Residue replacements in a minibinder against an archaeal DNA-binding protein

The starting design is a 69-residue minibinder that lays its second helix along the target, a DNA-binding protein from a Candidatus Aenigmatarchaeota archaeon. All structures and binding effects described here are computed, and none is measured.

Target: MMKILLDTNFLIDLFRFKVDTTELVLHQLYTISPVVEELKALSSRKGKGSRYAKLALKLVEKINVIPCEGDADACLLKLAKDFAVATNDRELRKKLKEKNAKIIYLRAKKKVVL

Starting design: QIAKLRKLLKIFPEKMKKQMKEIEKKLKKLKKKGKKEEEDELEEEVEEEFLKIIIDFAEFNKLLQKLEQ

Computed backbone of the complex, before any changes:
Amino acid sequence: MMKILLDTNFLIDLFRFKVDTTELVLHQLYTISPVVEELKALSSRKGKGSRYAKLALKLVEKINVIPCEGDADACLLKLAKDFAVATNDRELRKKLKEKNAKIIYLRAKKKVVL
Amino acid sequence: QIAKLRKLLKIFPEKMKKQMKEIEKKLKKLKKKGKKEEEDELEEEVEEEFLKIIIDFAEFNKLLQKLEQ
């Protein structure tokens, strides 16, 4: 059982692509306060993108939120020693690999790779 | 007792997979009909159903973690 930090775009993509989360939900799910603020900003827009952000915010209400000061990527990198990080951001993945962090990502827009 | 409950939790994802397959079937049927407004309405219902499934499982797993502590 891993502790997993969910980043903003990963959370949105879960709903956009109706990702199969059965393997993901077996683990301890977390996010960070900057991600919640990014989702709040996205949810105030109009269109389908805001709807996915609103759905992601409802999910975040039911998981653990770690307070963190600073931007989301910096916080995820700080916590990567103790957490696996779920992200499809290519730049963040490169930085996470440099730290030997465990990365969880989406393959073919539908499959969570653990 | 907790170990038995963990084994039951591994069976629970199969029920979740069946629910997800049913959701996909509903979406495929709507796309074939080609009525965009009806597709959007059902897609929103499917997304809310998807959210409820994830939340229910995440909350249950959280409770199990508290019991193991």
């Amino acid at each position: 059982m891993m502790k997993i930090l969910l980043d903003t775009n990963f959370l949105i993509d879960l709903f956009r692509f109706k990702v199969d989360t059965t393997e993901l939900v077996l683990h301890q799910l977390y996010t960070i306060s900057p991600v919640v603020e990014e989702l709040k900003a996205l949810s105030s827009r109009k269109g389908k993108g805001s709807r996915y952000a609103k759905l992601a915010l409802k999910l975040v209400e039911k998981i653990n939120v770690i307070p963190c000061e600073g931007d989301a990527d910096a916080c995820l990198l700080k916590l990567a020693k103790d957490f696996a990080v779920a992200t499809n951001d290519r730049e963040l993945r490169k930085k996470l690999k440099e730290k030997n962090a465990k990365i969880i990502y989406l393959r073919a827009k539908k499959k969570v790779v653990l | 007792q907790i170990a038995k409950l963990r084994k039951l939790l591994k069976i629970f994802p199969e029920k979740m997979k069946k629910q997800m397959k049913e959701i996909e079937k509903k979406l495929k049927k709507l796309k074939k009909k080609g009525k965009k407004e009806e597709e959007d309405e059902l897609e929103e219902e499917v997304e809310e159903e998807f959210l409820k499934i994830i939340i229910d499982f995440a909350e249950f797993n959280k409770l199990l973690q508290k019991l193991e502590q």

On that helix, binder Phe50, Leu51, Ile54 and Ile55 cover a largely nonpolar patch that includes target Leu14, Phe15, Val19, Leu55 and Leu59. Binder glutamates around it pair with target Lys18, Lys48, Arg51, Lys58 and Lys62. The first helix makes lighter contact, including binder Pro13 against target Thr22. Each round applies its replacements to the running best, initially this design.

1. K36Y puts an aromatic ring in place of binder Lys36, a second-helix residue with no lasting target contact. The modelled interaction stays about the same, and the starting design is kept. Tyr36 finds no partner either, which probably explains the result, although binder Glu59 and Asn61 lose some contact farther along the helix.

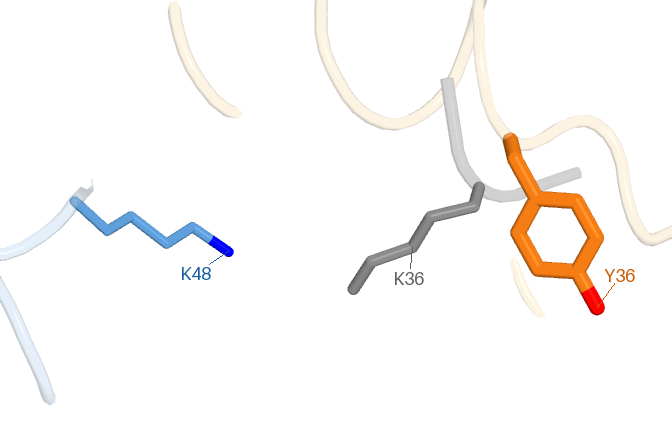
K36Y is shown with target Lys48, with the old side chain gray, the new one orange and the target residue blue. Here and below, any dashes link polar atoms that lie close in one sampled model; the text goes by what most predictions agree on, which may be fewer bonds.

2. E44Q removes the charge from binder Glu44, which rests against target Arg51 from the second helix. The replacement is expected to make little difference and is not kept. Gln44 lies against the same arginine, suggesting that this contact does not depend on a negative charge.

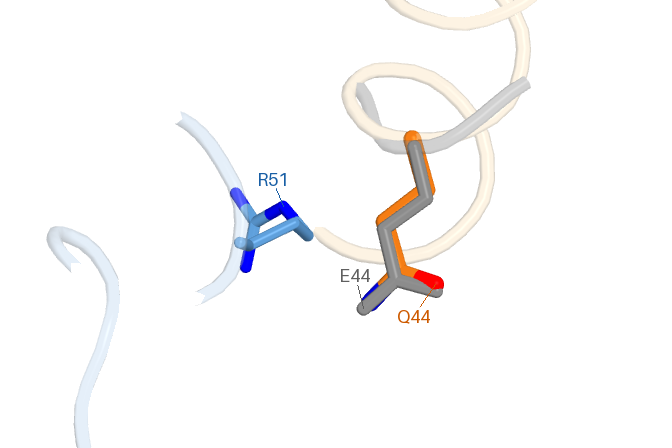
E44Q is shown beside target Arg51.

3. L27E makes binder Leu27 acidic, at a first-helix position that has no steady contact with the target. The modelled interaction gets stronger, and this becomes the running best. Glu27 has no steady partner in this model either, so the contacts do not explain the gain. An acid may simply suit the positively charged surface nearby.

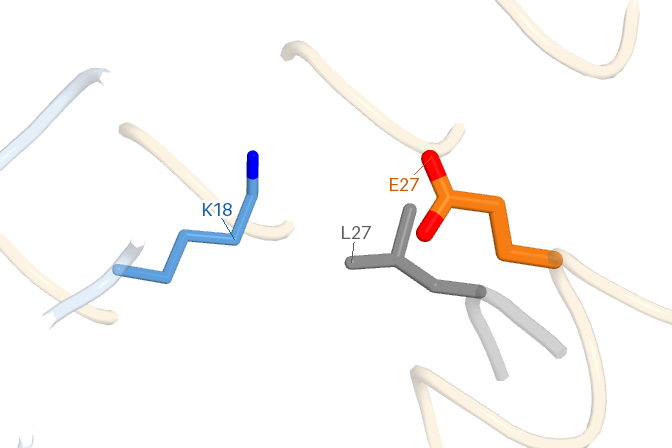
L27E is shown with target Lys18.

4. L9R and F50Y come together. Binder Leu9, on the first helix, only grazes target Leu26, while binder Phe50 sits against target Leu14, Phe15, Lys18, Val19 and Thr21. The modelled interaction gets much stronger, and both replacements are carried forward. Tyr50 keeps most of the ring's packing and adds hydrogen bonds to the backbone of target Leu14 and Val19, whereas Arg9 only brushes target Met1 and Leu26. Binder Met16 now meets target Thr22 and Val25, and binder Met20 meets target Asp20, though binder Val46 and Gln65 lose contacts. Anchoring by the tyrosine hydroxyl is a plausible cause, but neither replacement is tested alone.

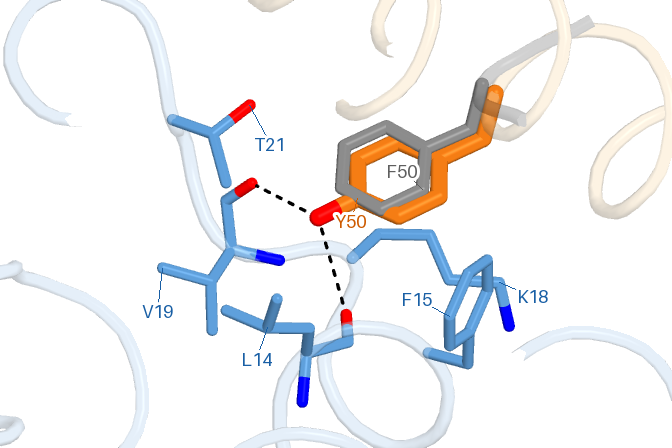
F50Y is shown among target Leu14, Phe15, Lys18, Val19 and Thr21.

5. K31R exchanges one basic side chain for another at binder Lys31, on the first helix and out of contact with the target. The predicted interaction is essentially unchanged, so the running best stands. Arg31 also remains clear of the target, and with the charge preserved there is probably little to alter the interface.

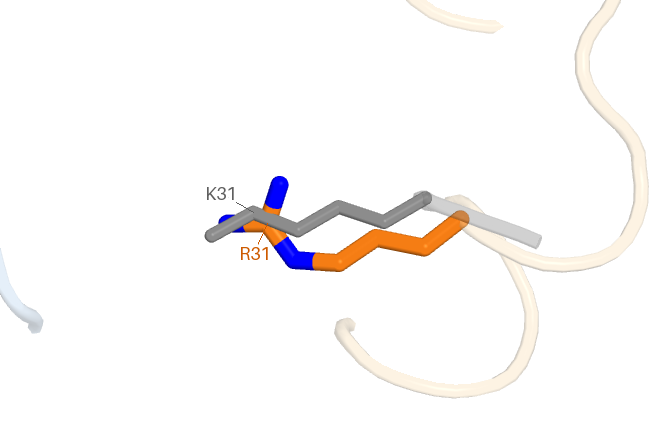
K31R is shown with no target residue near enough to draw.

6. K17Q and D40N neutralize a charge on each helix. Binder Lys17 forms a salt bridge with target Asp20, and binder Asp40 just reaches target Lys48. Together they are expected neither to help nor to hurt, and they are set aside. Gln17 lightly touches target Asp20 and Thr22, Asn40 skims target Arg51, and binder Glu43 loses its bridge to target Lys18. The lost salt bridges appear dispensable, unless the two replacements offset each other.

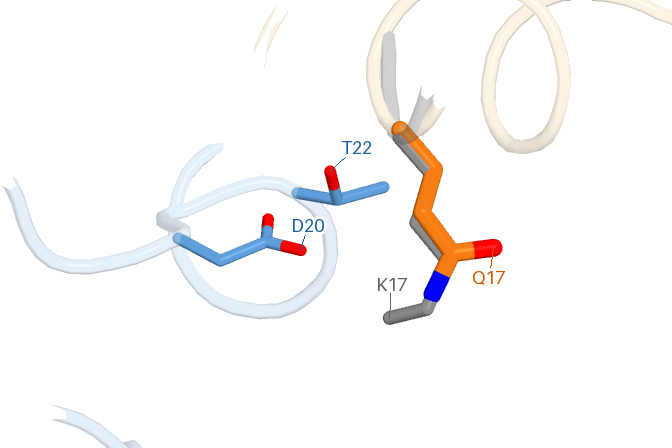
K17Q is shown near target Asp20 and Thr22.

7. M16K and M20I replace two first-helix methionines. Binder Met16 lies across target Thr21, Thr22 and Val25, and binder Met20 leans on target Asp20. The modelled interaction gets much weaker, and both methionines stay. Neither new side chain holds a target contact, and binder Ile23, Glu27 and Glu43 all lose their contacts with target Lys18. A charge at position 16 may suit the threonine and valine surface poorly, and branched isoleucine may lack the reach, but the effects cannot be separated.

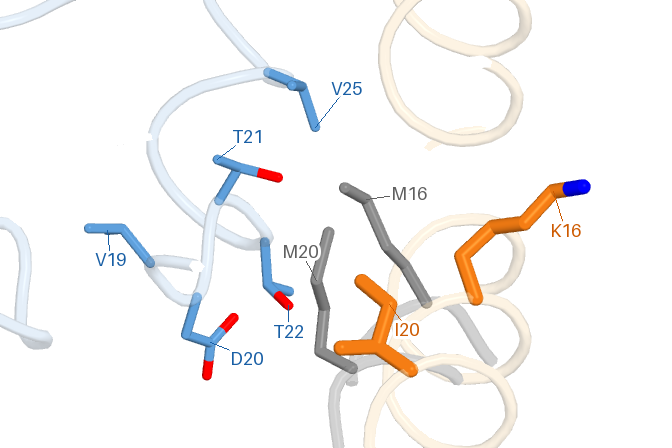
M16K and M20I are shown with target Val19, Asp20, Thr21, Thr22 and Val25.

8. I54F enlarges binder Ile54, which meets target Leu59 in the nonpolar patch. The modelled interaction holds about level, and isoleucine is retained. Phe54 reaches target Leu14, Thr21, Val25 and Leu29 as well as Leu59. The wider contact brings no predicted benefit, perhaps because accommodating the ring costs as much as its packing returns.

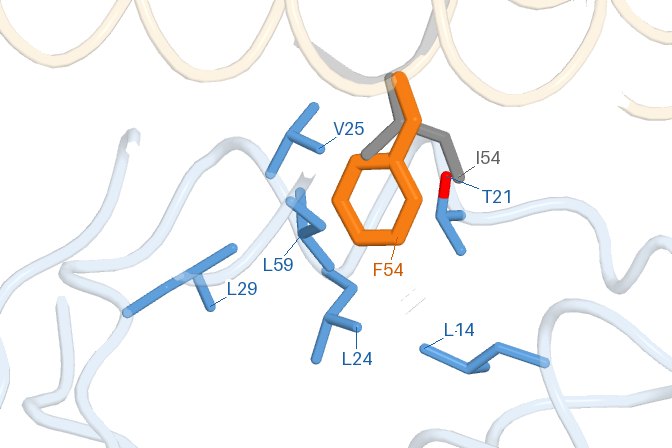
I54F is shown among target Leu14, Thr21, Leu24, Val25, Leu29 and Leu59.

9. M20L shortens binder Met20, the residue against target Asp20, while keeping it nonpolar. Little change in binding is expected, and the running best stays. Leu20 preserves the Asp20 contact and seems an adequate substitute. Elsewhere, binder Lys35 comes close to the like-charged target Lys48, and binder Glu43 loses its bridge to target Lys18.

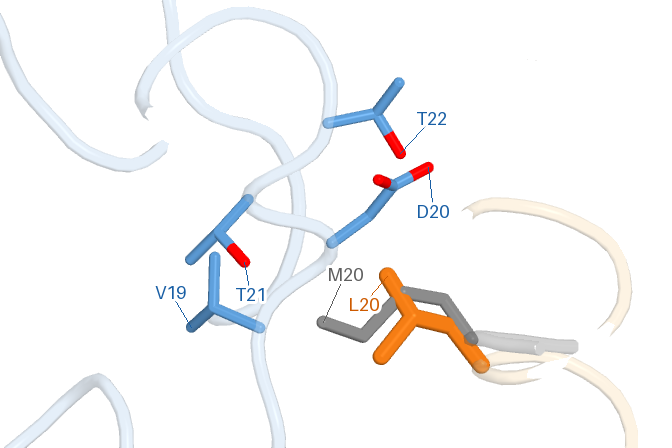
M20L is shown beside target Val19, Asp20, Thr21 and Thr22.

10. M16K is combined with E47D. Binder Met16 covers target Thr21, Thr22 and Val25, while binder Glu47, on the second helix, bridges target Lys18 and Arg51 and touches Leu55. The pair is expected to hurt considerably and is dropped. Asp47 keeps both salt bridges, but Lys16 trades methionine's packing for a hydrogen bond to target Thr21, and binder Met20, Ile23 and Glu27 lose their packing too. The resemblance to round 7 points toward M16K, without isolating it.

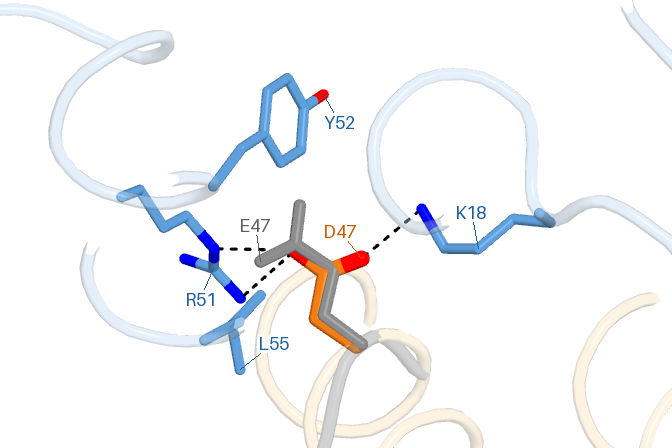
E47D is shown with target Lys18, Arg51, Tyr52 and Leu55.

11. K17Y places a ring at binder Lys17, the salt-bridge partner of target Asp20. A much weaker modelled interaction follows, so lysine stays. Tyr17 makes only glancing contact with target Asp20 and Thr22, and binder Ala58 leaves target Val25. Glutamine also gives up the bridge in round 6 without evident cost, so the bulky ring may be the problem, though the contacts do not show how.

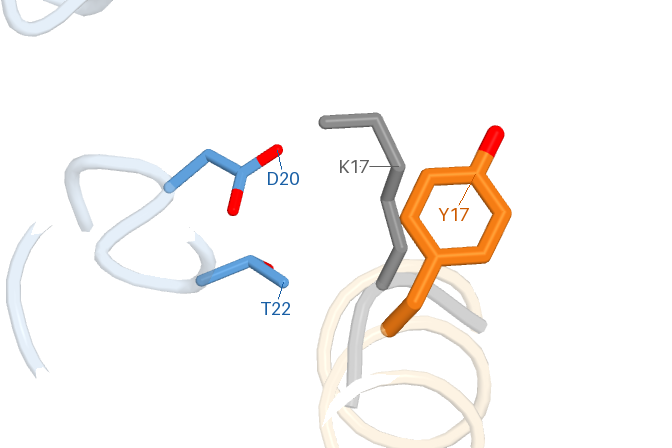
K17Y is shown near target Asp20 and Thr22.

12. A58I adds nonpolar bulk at binder Ala58, which touches target Val25 from late in the second helix. The replacement is expected to help and joins the running best. Ile58 keeps that contact and extends to target Leu29, although binder Ile55 loses its contact with target Leu59. The larger side chain probably fills hydrophobic space that alanine leaves open.

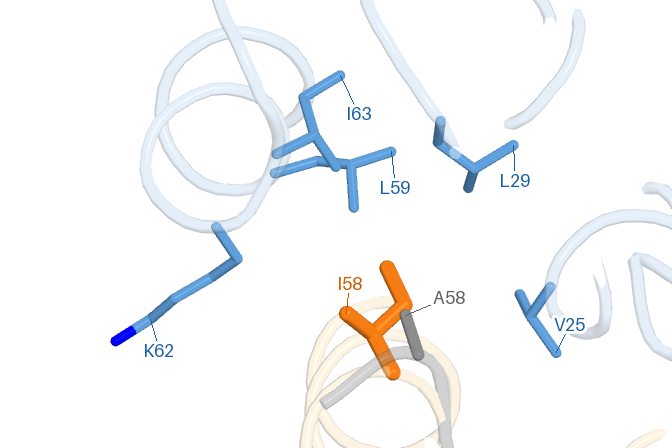
A58I is shown with target Val25, Leu29, Leu59, Lys62 and Ile63.

13. M20I and F57L alter binder Met20, which rests on target Asp20, and binder Phe57, which grazes target Val25 from the second helix. The modelled interaction gets weaker, and neither is kept. Leu57 settles against Val25, but Ile20 only brushes target Lys18, and binder Met16 comes away from target Thr21, Thr22 and Val25. Poorer seating of the first helix is a likely reason, and either replacement could contribute.

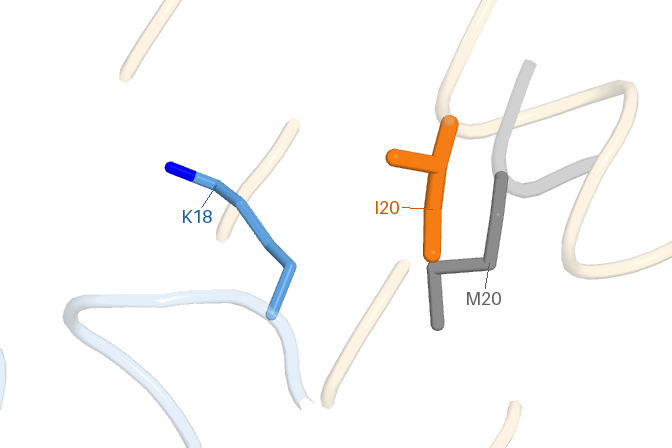
M20I is shown near target Lys18, with the old binder laid onto the new pose.

14. E44A trims binder Glu44, which now both lies against target Arg51 and forms a salt bridge with it. No appreciable change in binding is predicted, and glutamate remains. Ala44 still touches the arginine but cannot pair with its charge. As in round 2, the acid seems optional, possibly because binder Glu47 also serves Arg51.

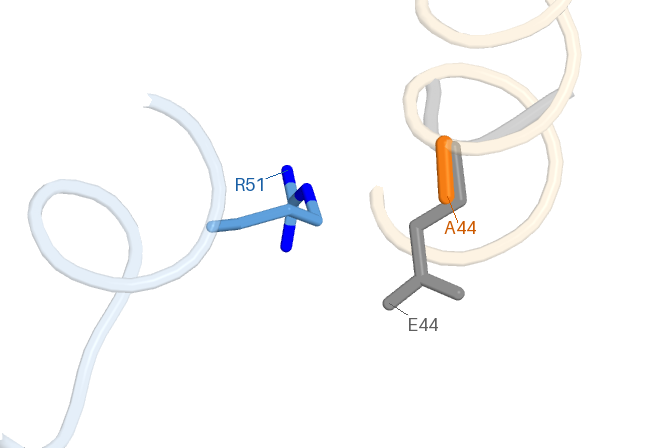
E44A is shown beside target Arg51.

15. P13L and E43L introduce a leucine into each helix. Binder Pro13 currently touches target Leu26, and binder Glu43 pairs with target Lys48. With both in place the modelled interaction gets stronger, giving a new running best. Leu13 spans target Thr22 and Leu26, while Leu43 has no steady partner. Binder Arg9 and Phe57 close onto target Leu26, and Phe57 gains target Val25 as binder Ile58 loses it. Better packing around this target loop may outweigh the lost bridge, though the credit belongs to the pair.

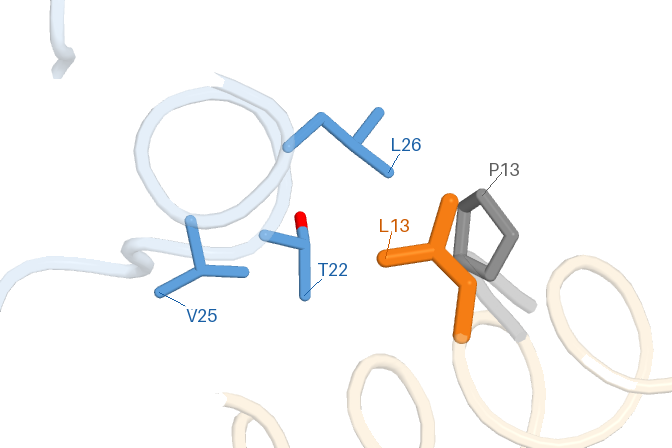
P13L is shown with target Thr22, Val25 and Leu26.

16. E47D and I54F shorten one side chain and enlarge another. Binder Glu47 bridges target Lys18 and Arg51 and meets Leu55, while binder Ile54 now only skims target Thr21, Val25 and Leu59. The combination is expected to hurt and is not adopted. Asp47 keeps the same partners, and Phe54 presses against target Leu14, Thr21, Val25 and Leu59. Binder Glu44 and Glu59 lose salt bridges and binder Phe57 leaves target Leu26, suggesting that the surrounding fit is disturbed.

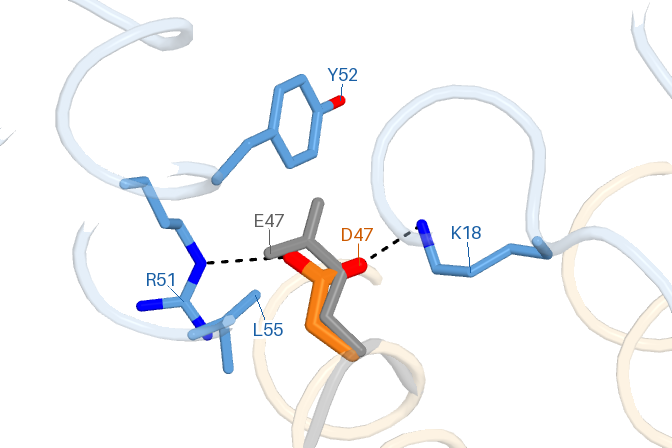
E47D is shown among target Lys18, Arg51, Tyr52 and Leu55.

17. I54F and F57L move an aromatic ring along the second helix. Binder Ile54 lightly touches target Thr21, Val25 and Leu59, and binder Phe57 covers target Val25 and Leu26. The modelled interaction weakens, leaving the running best in place. Phe54 has the same partners as in round 16, while Leu57 meets target Thr22 and Val25. Binder Arg9 loses target Leu26, and binder Met16 loses target Thr21 and Thr22. A smaller residue at 57 apparently does not compensate for the ring at 54.

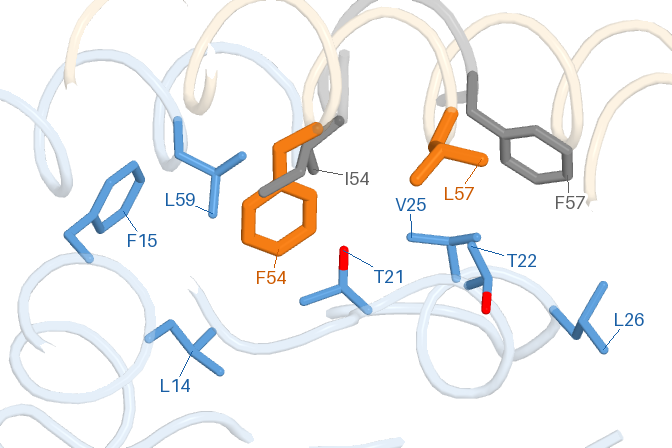
I54F and F57L are shown with target Leu14, Phe15, Thr21, Thr22, Val25, Leu26 and Leu59.

18. I54F is made alone, again replacing the light contacts of binder Ile54 with target Thr21, Val25 and Leu59. It is expected to hurt, and isoleucine stays. Phe54 lies against those residues and target Leu14, but binder Arg9 and Phe57 both lose target Leu26. The same replacement is neutral in round 8, so changes adopted since then, such as the nearby Ile58, may leave less room for the ring.

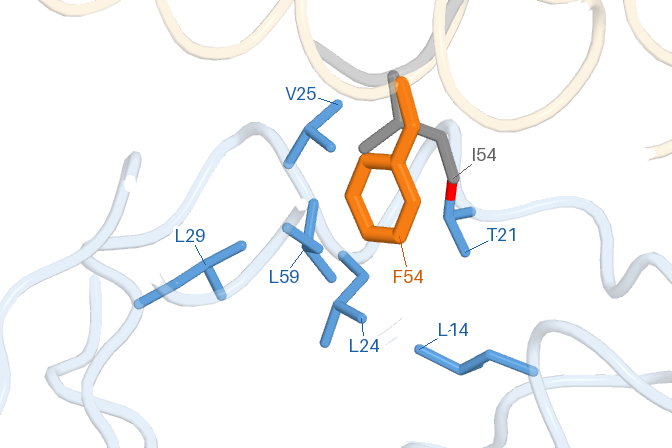
I54F is shown with target Leu14, Thr21, Leu24, Val25, Leu29 and Leu59.

The overall best is the design from round 15, carrying L9R, P13L, L27E, E43L, F50Y and A58I. Its modelled interaction is much stronger than that of the starting design, and its interface is predicted with confidence.

Final design: QIAKLRKLRKIFLEKMKKQMKEIEKKEKKLKKKGKKEEEDELLEEVEEEYLKIIIDFIEFNKLLQKLEQ

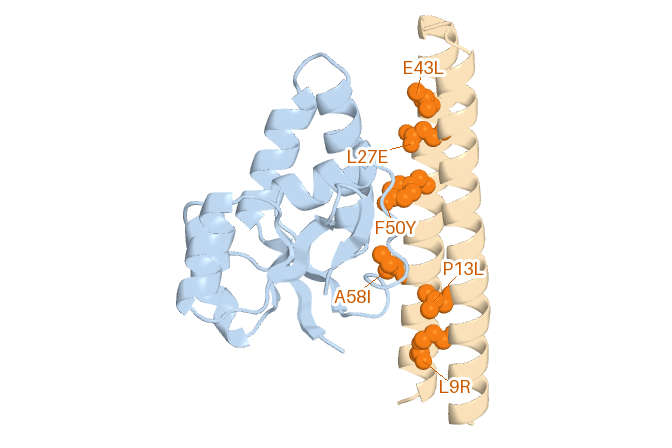
The final complex is shown with the target pale blue, the binder pale orange and the side chains that differ from the start as orange spheres.

The predictions favor a nonpolar core on the binder's second helix. Binder Leu51 covers target Phe15, Leu55 and Leu59, and binder Tyr50 combines ring packing with hydrogen bonds to the backbone of target Leu14 and Val19. Isoleucine is preferred to alanine at binder position 58, and is sufficient at 54.

Along the target loop from Asp20 to Leu26, the favored design offers mostly hydrophobic side chains: binder Leu13, Met16, Met20 and Phe57, with Arg9 at the edge. Leucine is also tolerated at 20. Acids complement the target's basic rim, with binder Glu27 and Glu47 at target Lys18, Glu47 also at target Arg51, binder Glu48 at target Lys58 and binder Glu59 at target Lys62. The acids at binder positions 43 and 44 appear expendable.

The predictions argue against tyrosine at binder position 17, and against phenylalanine at 54 in the final design. Lysine at 16, isoleucine at 20, aspartate at 47 and leucine at 57 appear only in unfavorable pairs, with suspicion strongest for Lys16. In these models, extra contact at one position is a poor trade when it loosens the binder's packing along the target loop.